Binder substitutions at the surface of a MerR family regulator

The target is a MerR family regulatory protein from Actinomycetes: MGQPDDMLDDENYPAYTMGRAAEIVGCSQDFLRRLGEAKLIDPHRSAGGHRRYSRYQLRLAARAHRMCEQGTDMAAACRIIILEDQLEEALRHNQSDPTH

The starting design is an 88-residue minibinder: MNVEDIYKELKEKFPDYEVFVEVPSLIEGAIEAEYDEEDEYTYVIREAEDKRGEPVVVGEIAIKTKDEKLREEIKEFAEELFEKLLNQ

Modelled complex:
Amino acid sequence: MGQPDDMLDDENYPAYTMGRAAEIVGCSQDFLRRLGEAKLIDPHRSAGGHRRYSRYQLRLAARAHRMCEQGTDMAAACRIIILEDQLEEALRHNQSDPTH
Amino acid sequence: MNVEDIYKELKEKFPDYEVFVEVPSLIEGAIEAEYDEEDEYTYVIREAEDKRGEPVVVGEIAIKTKDEKLREEIKEFAEELFEKLLNQ
């Protein structure tokens, strides 16, 4: 079975430590913690209670970080991202779902 | 050897410390030791490369200690335990 390789390619696999995630995104570890408090990211917790981030979650963090670098308040950035993703999902449903 | 045996050996070696073990995959990988300043843990992480060449965590041993001098000893012992697990 190729399960180990498939697992590593899954964008939702909690692959990254907080330190590695911060390095990849280019932000502080505190920034990542605050994204969790703002409910944008809910990282997996290892057996020791340490945060693990998925590749998908790093993309969310990078979006939020870029908005904050441009002057957007973090709480606002997180809410905008959440609303944008909800709108995109709703539009996908309306386009692919009959009115019935 | 299984993950419970790893935990037991870690507690025997480091009886005064909190110890945690997680092994989501047996893929062979590189061993790194890190220190988490917030929670005061020394982590020994086993990382494999995904298809993009990026390091991803496939194993962890965590020992709660402020003592930086133990970092290398913890790493060496964790490497030994991971090797035993992978070779069974």

The site takes in the target's N-terminal region around L8, a loop at A15 and Y16, a helix bearing R20 and I24, and a hairpin from R45 to R52 that turns at A47 and G48. The binder meets it mainly with beta strands. Every structure here is a model, and every effect on binding comes from a calculation rather than a measurement. Each trial is compared with the baseline, meaning the best design up to that point.

1. V21Q changes a valine on the binder's first strand that only grazes target A47. Predicted affinity falls, and the starting design remains the baseline. The variant cannot be placed reliably on the target. So slight a contact hardly explains this, though glutamine may support the strand less well than valine.

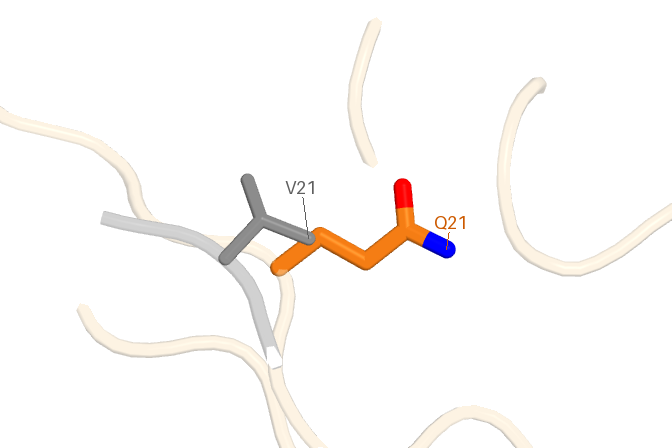
V21Q, with the old side chain gray and the new one orange; target residues, blue in close-ups, are too distant to appear here. Only one of the repeated predictions is pictured each time, with dashes for its possible hydrogen bonds; the text follows the consensus of the predictions, so the two can differ.

2. F20Y, V21A and E60K come together. Binder F20 rests on target A47 and G48, V21 brushes A47, and E60, on the fourth strand, hydrogen-bonds to target S46 and H50 and forms a salt bridge with target R52. The result is a fall in predicted affinity, with no dependable binding geometry. Putting lysine beside an arginine is a plausible cause, but the three effects cannot be separated.

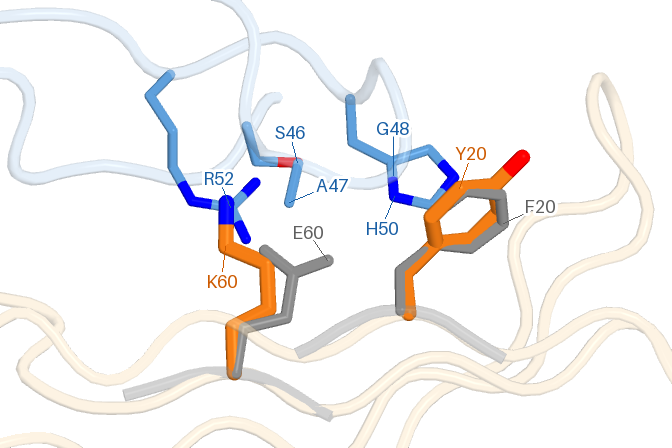
E60K and F20Y laid onto the earlier design's pose, with target S46, A47, G48, H50 and R52.

3. F20I replaces the first-strand ring that lies against target A47 and G48. Predicted affinity drops, and the model settles on no convincing complex. Isoleucine branches right next to the backbone, which may fit poorly against this tight turn.

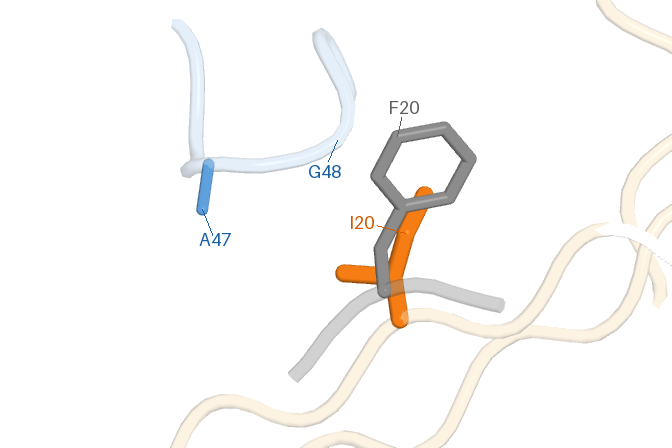
F20I beside target A47 and G48.

4. D50Y alters a third-strand aspartate in contact with target L8. Predicted affinity is essentially unchanged, so the substitution is not kept. Tyrosine still meets L8 and also touches and hydrogen-bonds to target D9, while binder R52 loses its like-charge contact with target R55. These changes look favorable, and the contacts do not explain why they bring no benefit.

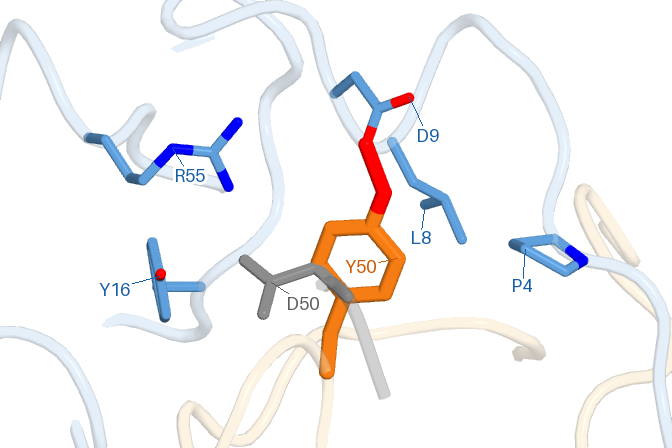
D50Y with target P4, L8, D9, Y16 and R55.

5. P55V swaps out a fourth-strand proline that leans on target R20. Predicted affinity holds about level, and proline stays. Valine touches the same arginine. Elsewhere, binder Y43 gains a hydrogen bond to the target G48 backbone and binder E54 meets target Y16, but binder I27 and V57 lose their links to target P4 and Y13, respectively. The gains and losses may cancel.

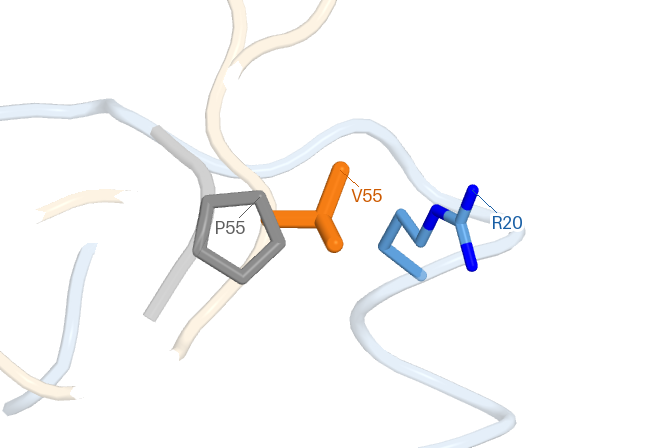
P55V next to target R20.

6. Y43F, A48V and E60R are combined. On the binder's third strand, Y43 lies against target H50 and A48 has no consistent partner, while E60 bonds to target S46, H50 and R52. Predicted affinity falls. No trustworthy pose emerges, possibly because the new arginine repels target R52, although the other substitutions may contribute.

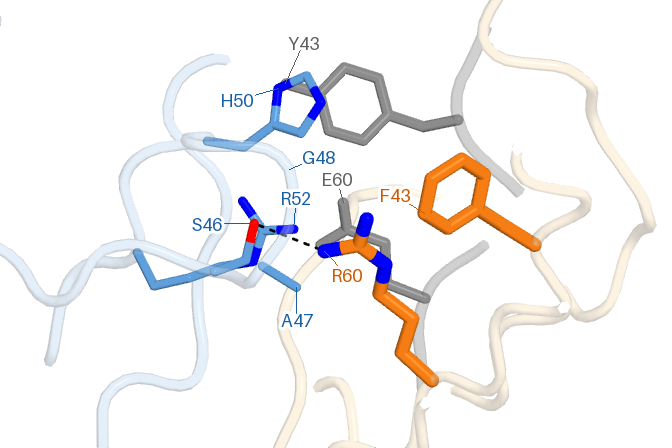
E60R and Y43F near target S46, G48, H50 and R52.

7. E22A, E47K and E54D change three binder glutamates. E22 touches target S46 and hydrogen-bonds to H44 and the A47 backbone, E47 forms a salt bridge with target R20, and E54 skims target Y16. This set lowers predicted affinity and leaves the binder's placement uncertain. Lost hydrogen bonds at position 22 and a reversed charge facing R20 are both reasonable suspects.

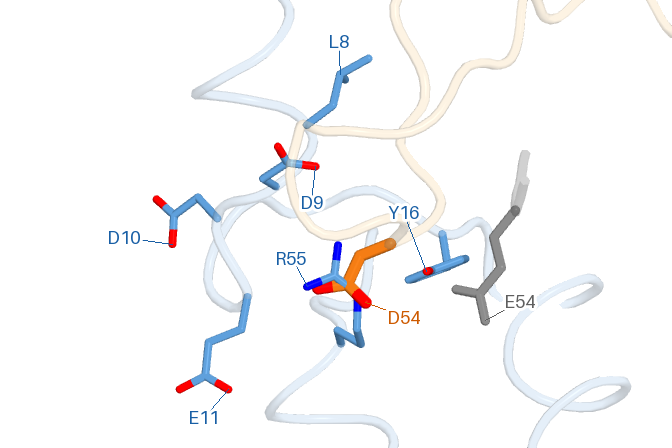
E54D overlaid on the earlier design's pose, near target L8, D9, Y16 and R55.

8. E22S, V56W and V57N are made at once. Binder E22 meets target H44, S46 and A47. On the fourth strand, V56 nestles against target L8, A15 and Y16, and the V57 backbone hydrogen-bonds to target Y13 and A15. Predicted affinity declines, and the new contacts cannot be read with confidence. Serine may be too short, tryptophan too large, or asparagine unsuited to the backbone pairing.

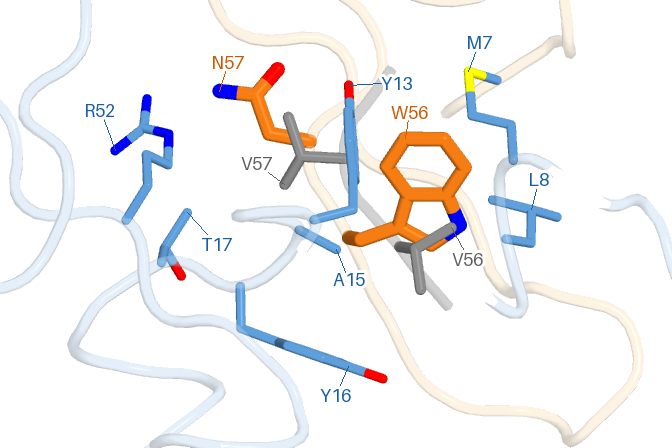
V56W and V57N among target L8, Y13, A15 and Y16.

9. E60A removes the carboxylate that bonds to target S46, H50 and R52. Predicted affinity falls, with no well-defined complex. Because this substitution stands alone and adds no positive charge, it suggests that the glutamate's own interactions matter, beyond any repulsion from lysine or arginine.

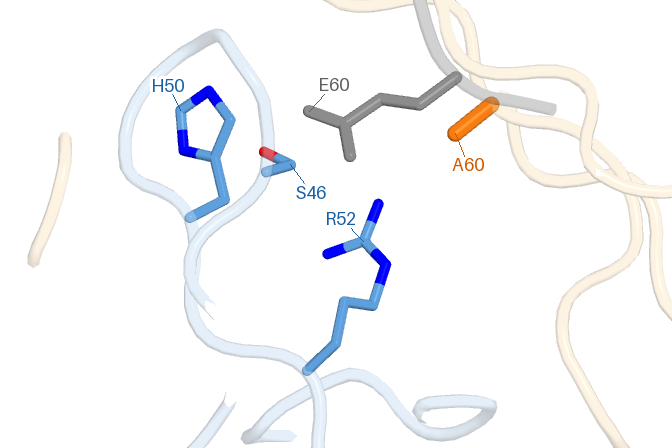
E60A facing target S46, H50 and R52.

10. F20N puts a small amide in place of the ring on target A47 and G48. Predicted affinity rises, and this variant becomes the baseline. Asparagine keeps both contacts, binder E22 gains a salt bridge with target R52, and binder E54 settles against target Y16. A compact polar group may suit the turn's exposed backbone better than phenylalanine does, without isoleucine's early branching.

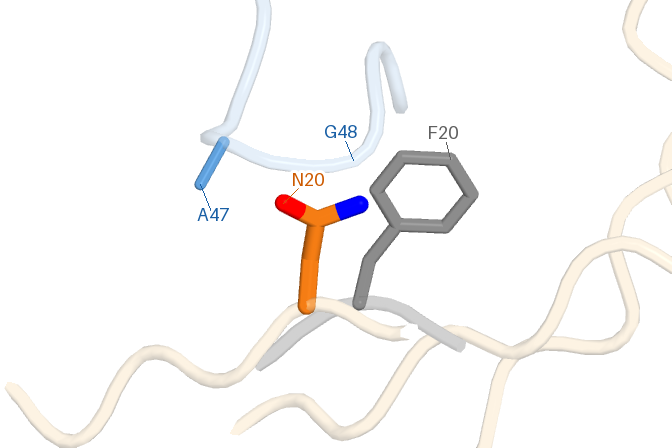
F20N beside target A47 and G48.

11. I27W, E47D and E60H are tried together. Binder I27 reaches from a loop to target P4 and L8, E47 pairs with target R20, and E60 bonds to target S46 and R52. Predicted affinity falls sharply, and no reliable arrangement is found. Both salt bridges may suffer, since aspartate is shorter and histidine mostly neutral, and tryptophan could also crowd the loop.

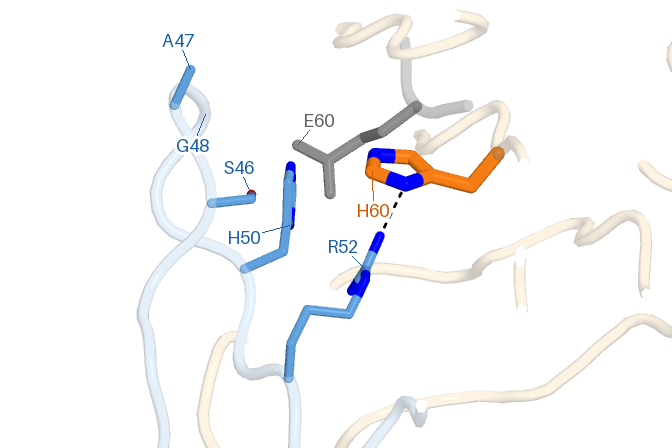
E60H with target S46, A47, G48, H50 and R52.

12. E54L replaces a fourth-strand glutamate that now touches and hydrogen-bonds to target Y16. Predicted affinity goes up, so E54L joins F20N in the baseline. Leucine contacts both Y16 and target I24, and a nonpolar side chain probably suits that pair better than a charged one. The gain comes despite lost contacts from binder I27, K51 and V57 to target P4, D9 and Y13, respectively.

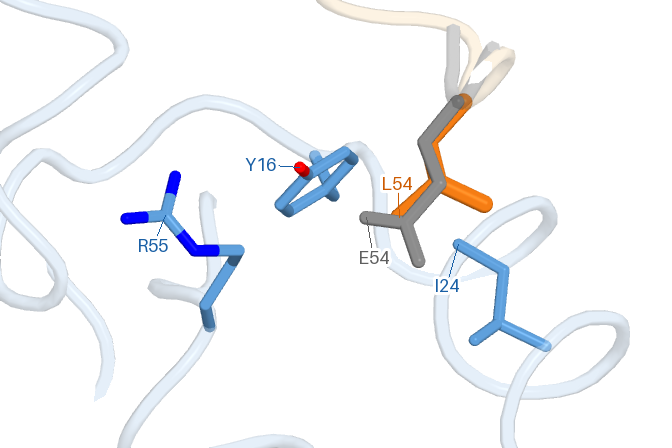
E54L near target Y16, I24 and R55.

13. R52K, P55R and A62M form this trial. The binder's own R52 sits in a loop against the similarly charged target R55, P55 rests on target R20, and A62 just reaches target G48. There is a large fall in predicted affinity, without a credible pose. Since valine is tolerated at position 55, arginine's charge or length beside R20 may be the trouble, though it is not tested alone.

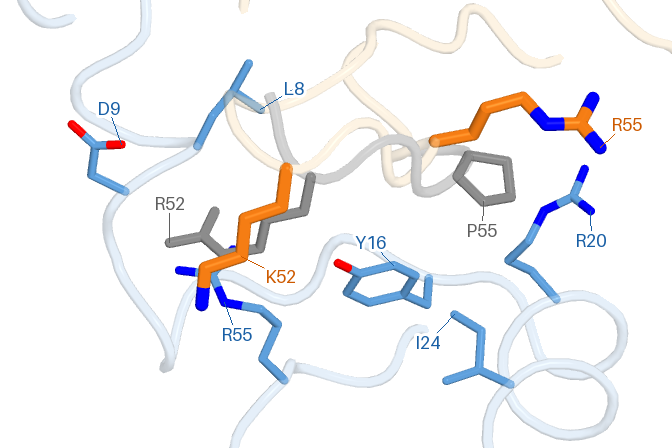
P55R and R52K with target Y16, R20, I24 and R55.

14. V56Y enlarges the side chain lying against target L8, A15 and Y16. Predicted affinity rises, and the tyrosine is carried forward. It keeps the same partners, while binder L54 loses its contact with Y16. The ring probably covers this patch more fully than valine. The earlier tryptophan came with other substitutions, so it sets no firm size limit.

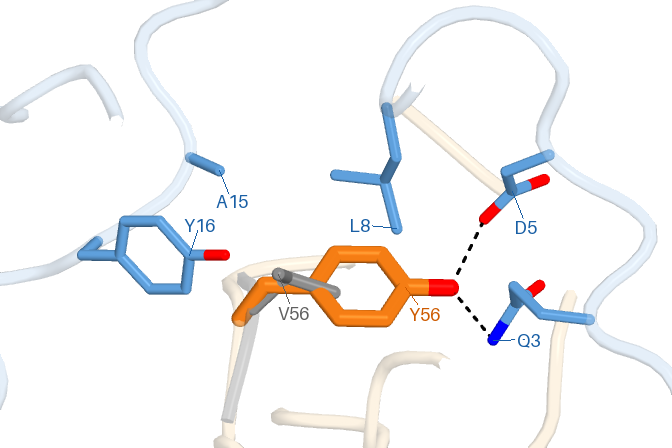
V56Y among target Q3, D5, L8, A15 and Y16.

15. E22R, Y43L and P55V are introduced together. Binder E22 touches target S46, Y43 lies on target G48 and H50 and hydrogen-bonds to the G48 backbone, and P55 meets target R20. Predicted affinity drops steeply, and the binding mode is unresolved. P55V alone was neutral on an earlier baseline, which points tentatively to the added positive charge near the arginine-bearing hairpin or to the loss of tyrosine's ring and hydroxyl.

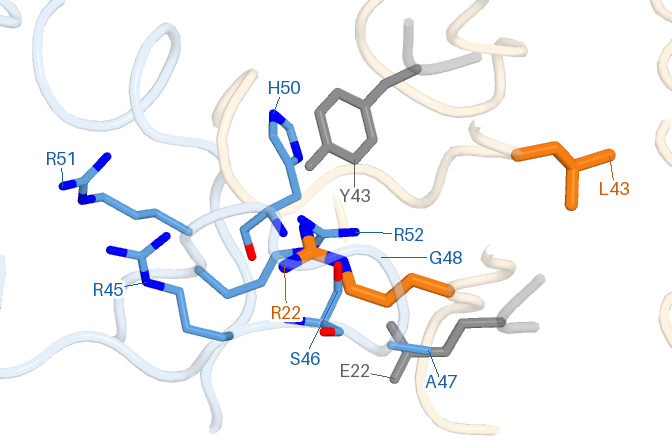
Y43L and E22R superimposed on the earlier design's pose, with target S46, G48, H50 and R52.

16. I45H changes a third-strand isoleucine that sits against target H50. Predicted affinity falls, so isoleucine stays. Histidine keeps that contact and adds one with target T17. A wider reach evidently is not enough, perhaps because a polar ring is costlier to bury or supports the strand less well.

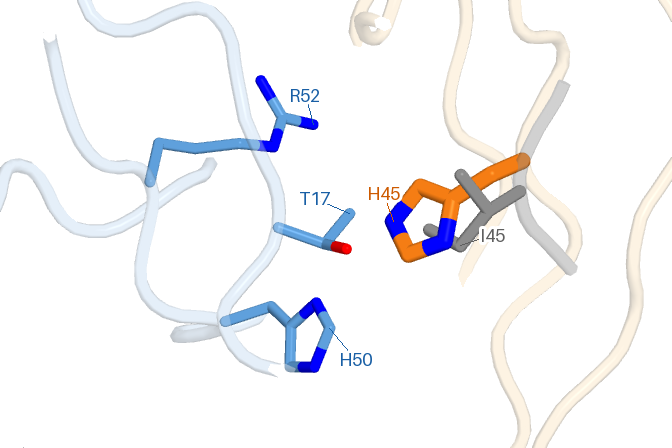
I45H beside target T17, H50 and R52.

17. V19I, D39N and I63V are conservative substitutions. Binder V19 and V63's predecessor I63, on the first and fourth strands, make no lasting target contact, and loop residue D39 grazes target G48 and G49. Predicted affinity rises, and all three are kept. Positions 19 and 63 still lack steady partners, and N39 only brushes target R45 and G49. Binder P24 now meets target M7, however, and binder Y41 meets target G48. A subtle adjustment of the fold may be responsible, with no single substitution identifiable as the cause.

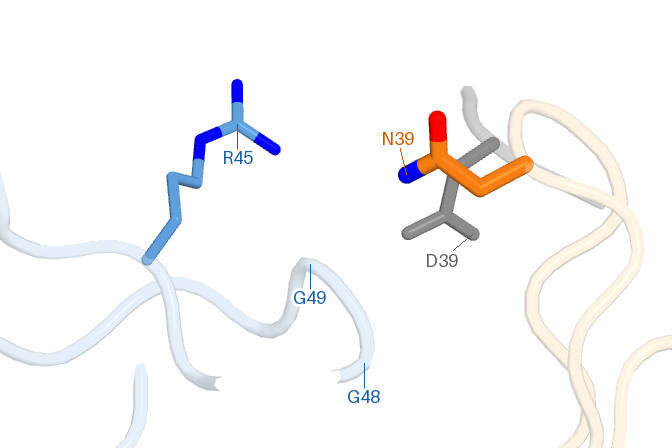
D39N near target R45, G48 and G49.

The best design overall carries V19I, F20N, D39N, E54L, V56Y and I63V. Its interface is modelled with confidence, and its predicted affinity is far above that of the start.

Final sequence: MNVEDIYKELKEKFPDYEINVEVPSLIEGAIEAEYDEENEYTYVIREAEDKRGLPYVVGEIAVKTKDEKLREEIKEFAEELFEKLLNQ

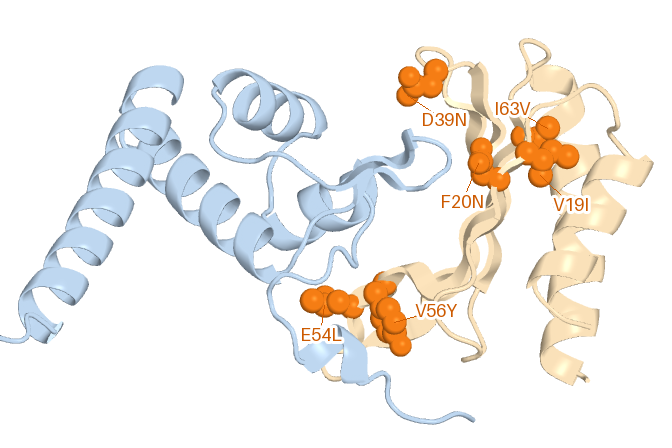
The final complex, with the target pale blue, the binder pale orange and the side chains that differ from the start as orange spheres.

For this target, the predictions favor a sheet that pairs the backbone of binder V57 with target A15 and offers acidic side chains to the target's arginines. Binder E60, bonded to target S46 and R52, has the most direct support. Binder E32 and E47 pair with target R20, and binder E22 and Y43 hydrogen-bond to the backbone of the target's turn, although none of these four is tested alone.

They also favor a small amide at binder position 20 against target A47 and G48, isoleucine at 45 against target H50, and leucine at 54 against target I24. Tyrosine at 56 covers target M7, L8, A15 and Y16 and hydrogen-bonds to target D5 in the final model, while position 55 accepts proline or valine.

The predictions argue against isoleucine at 20, glutamine at 21, histidine at 45 and removing the acid at 60. Positive charges at binder positions 22, 47, 55 and 60 also look best avoided, though that evidence comes only from combined substitutions.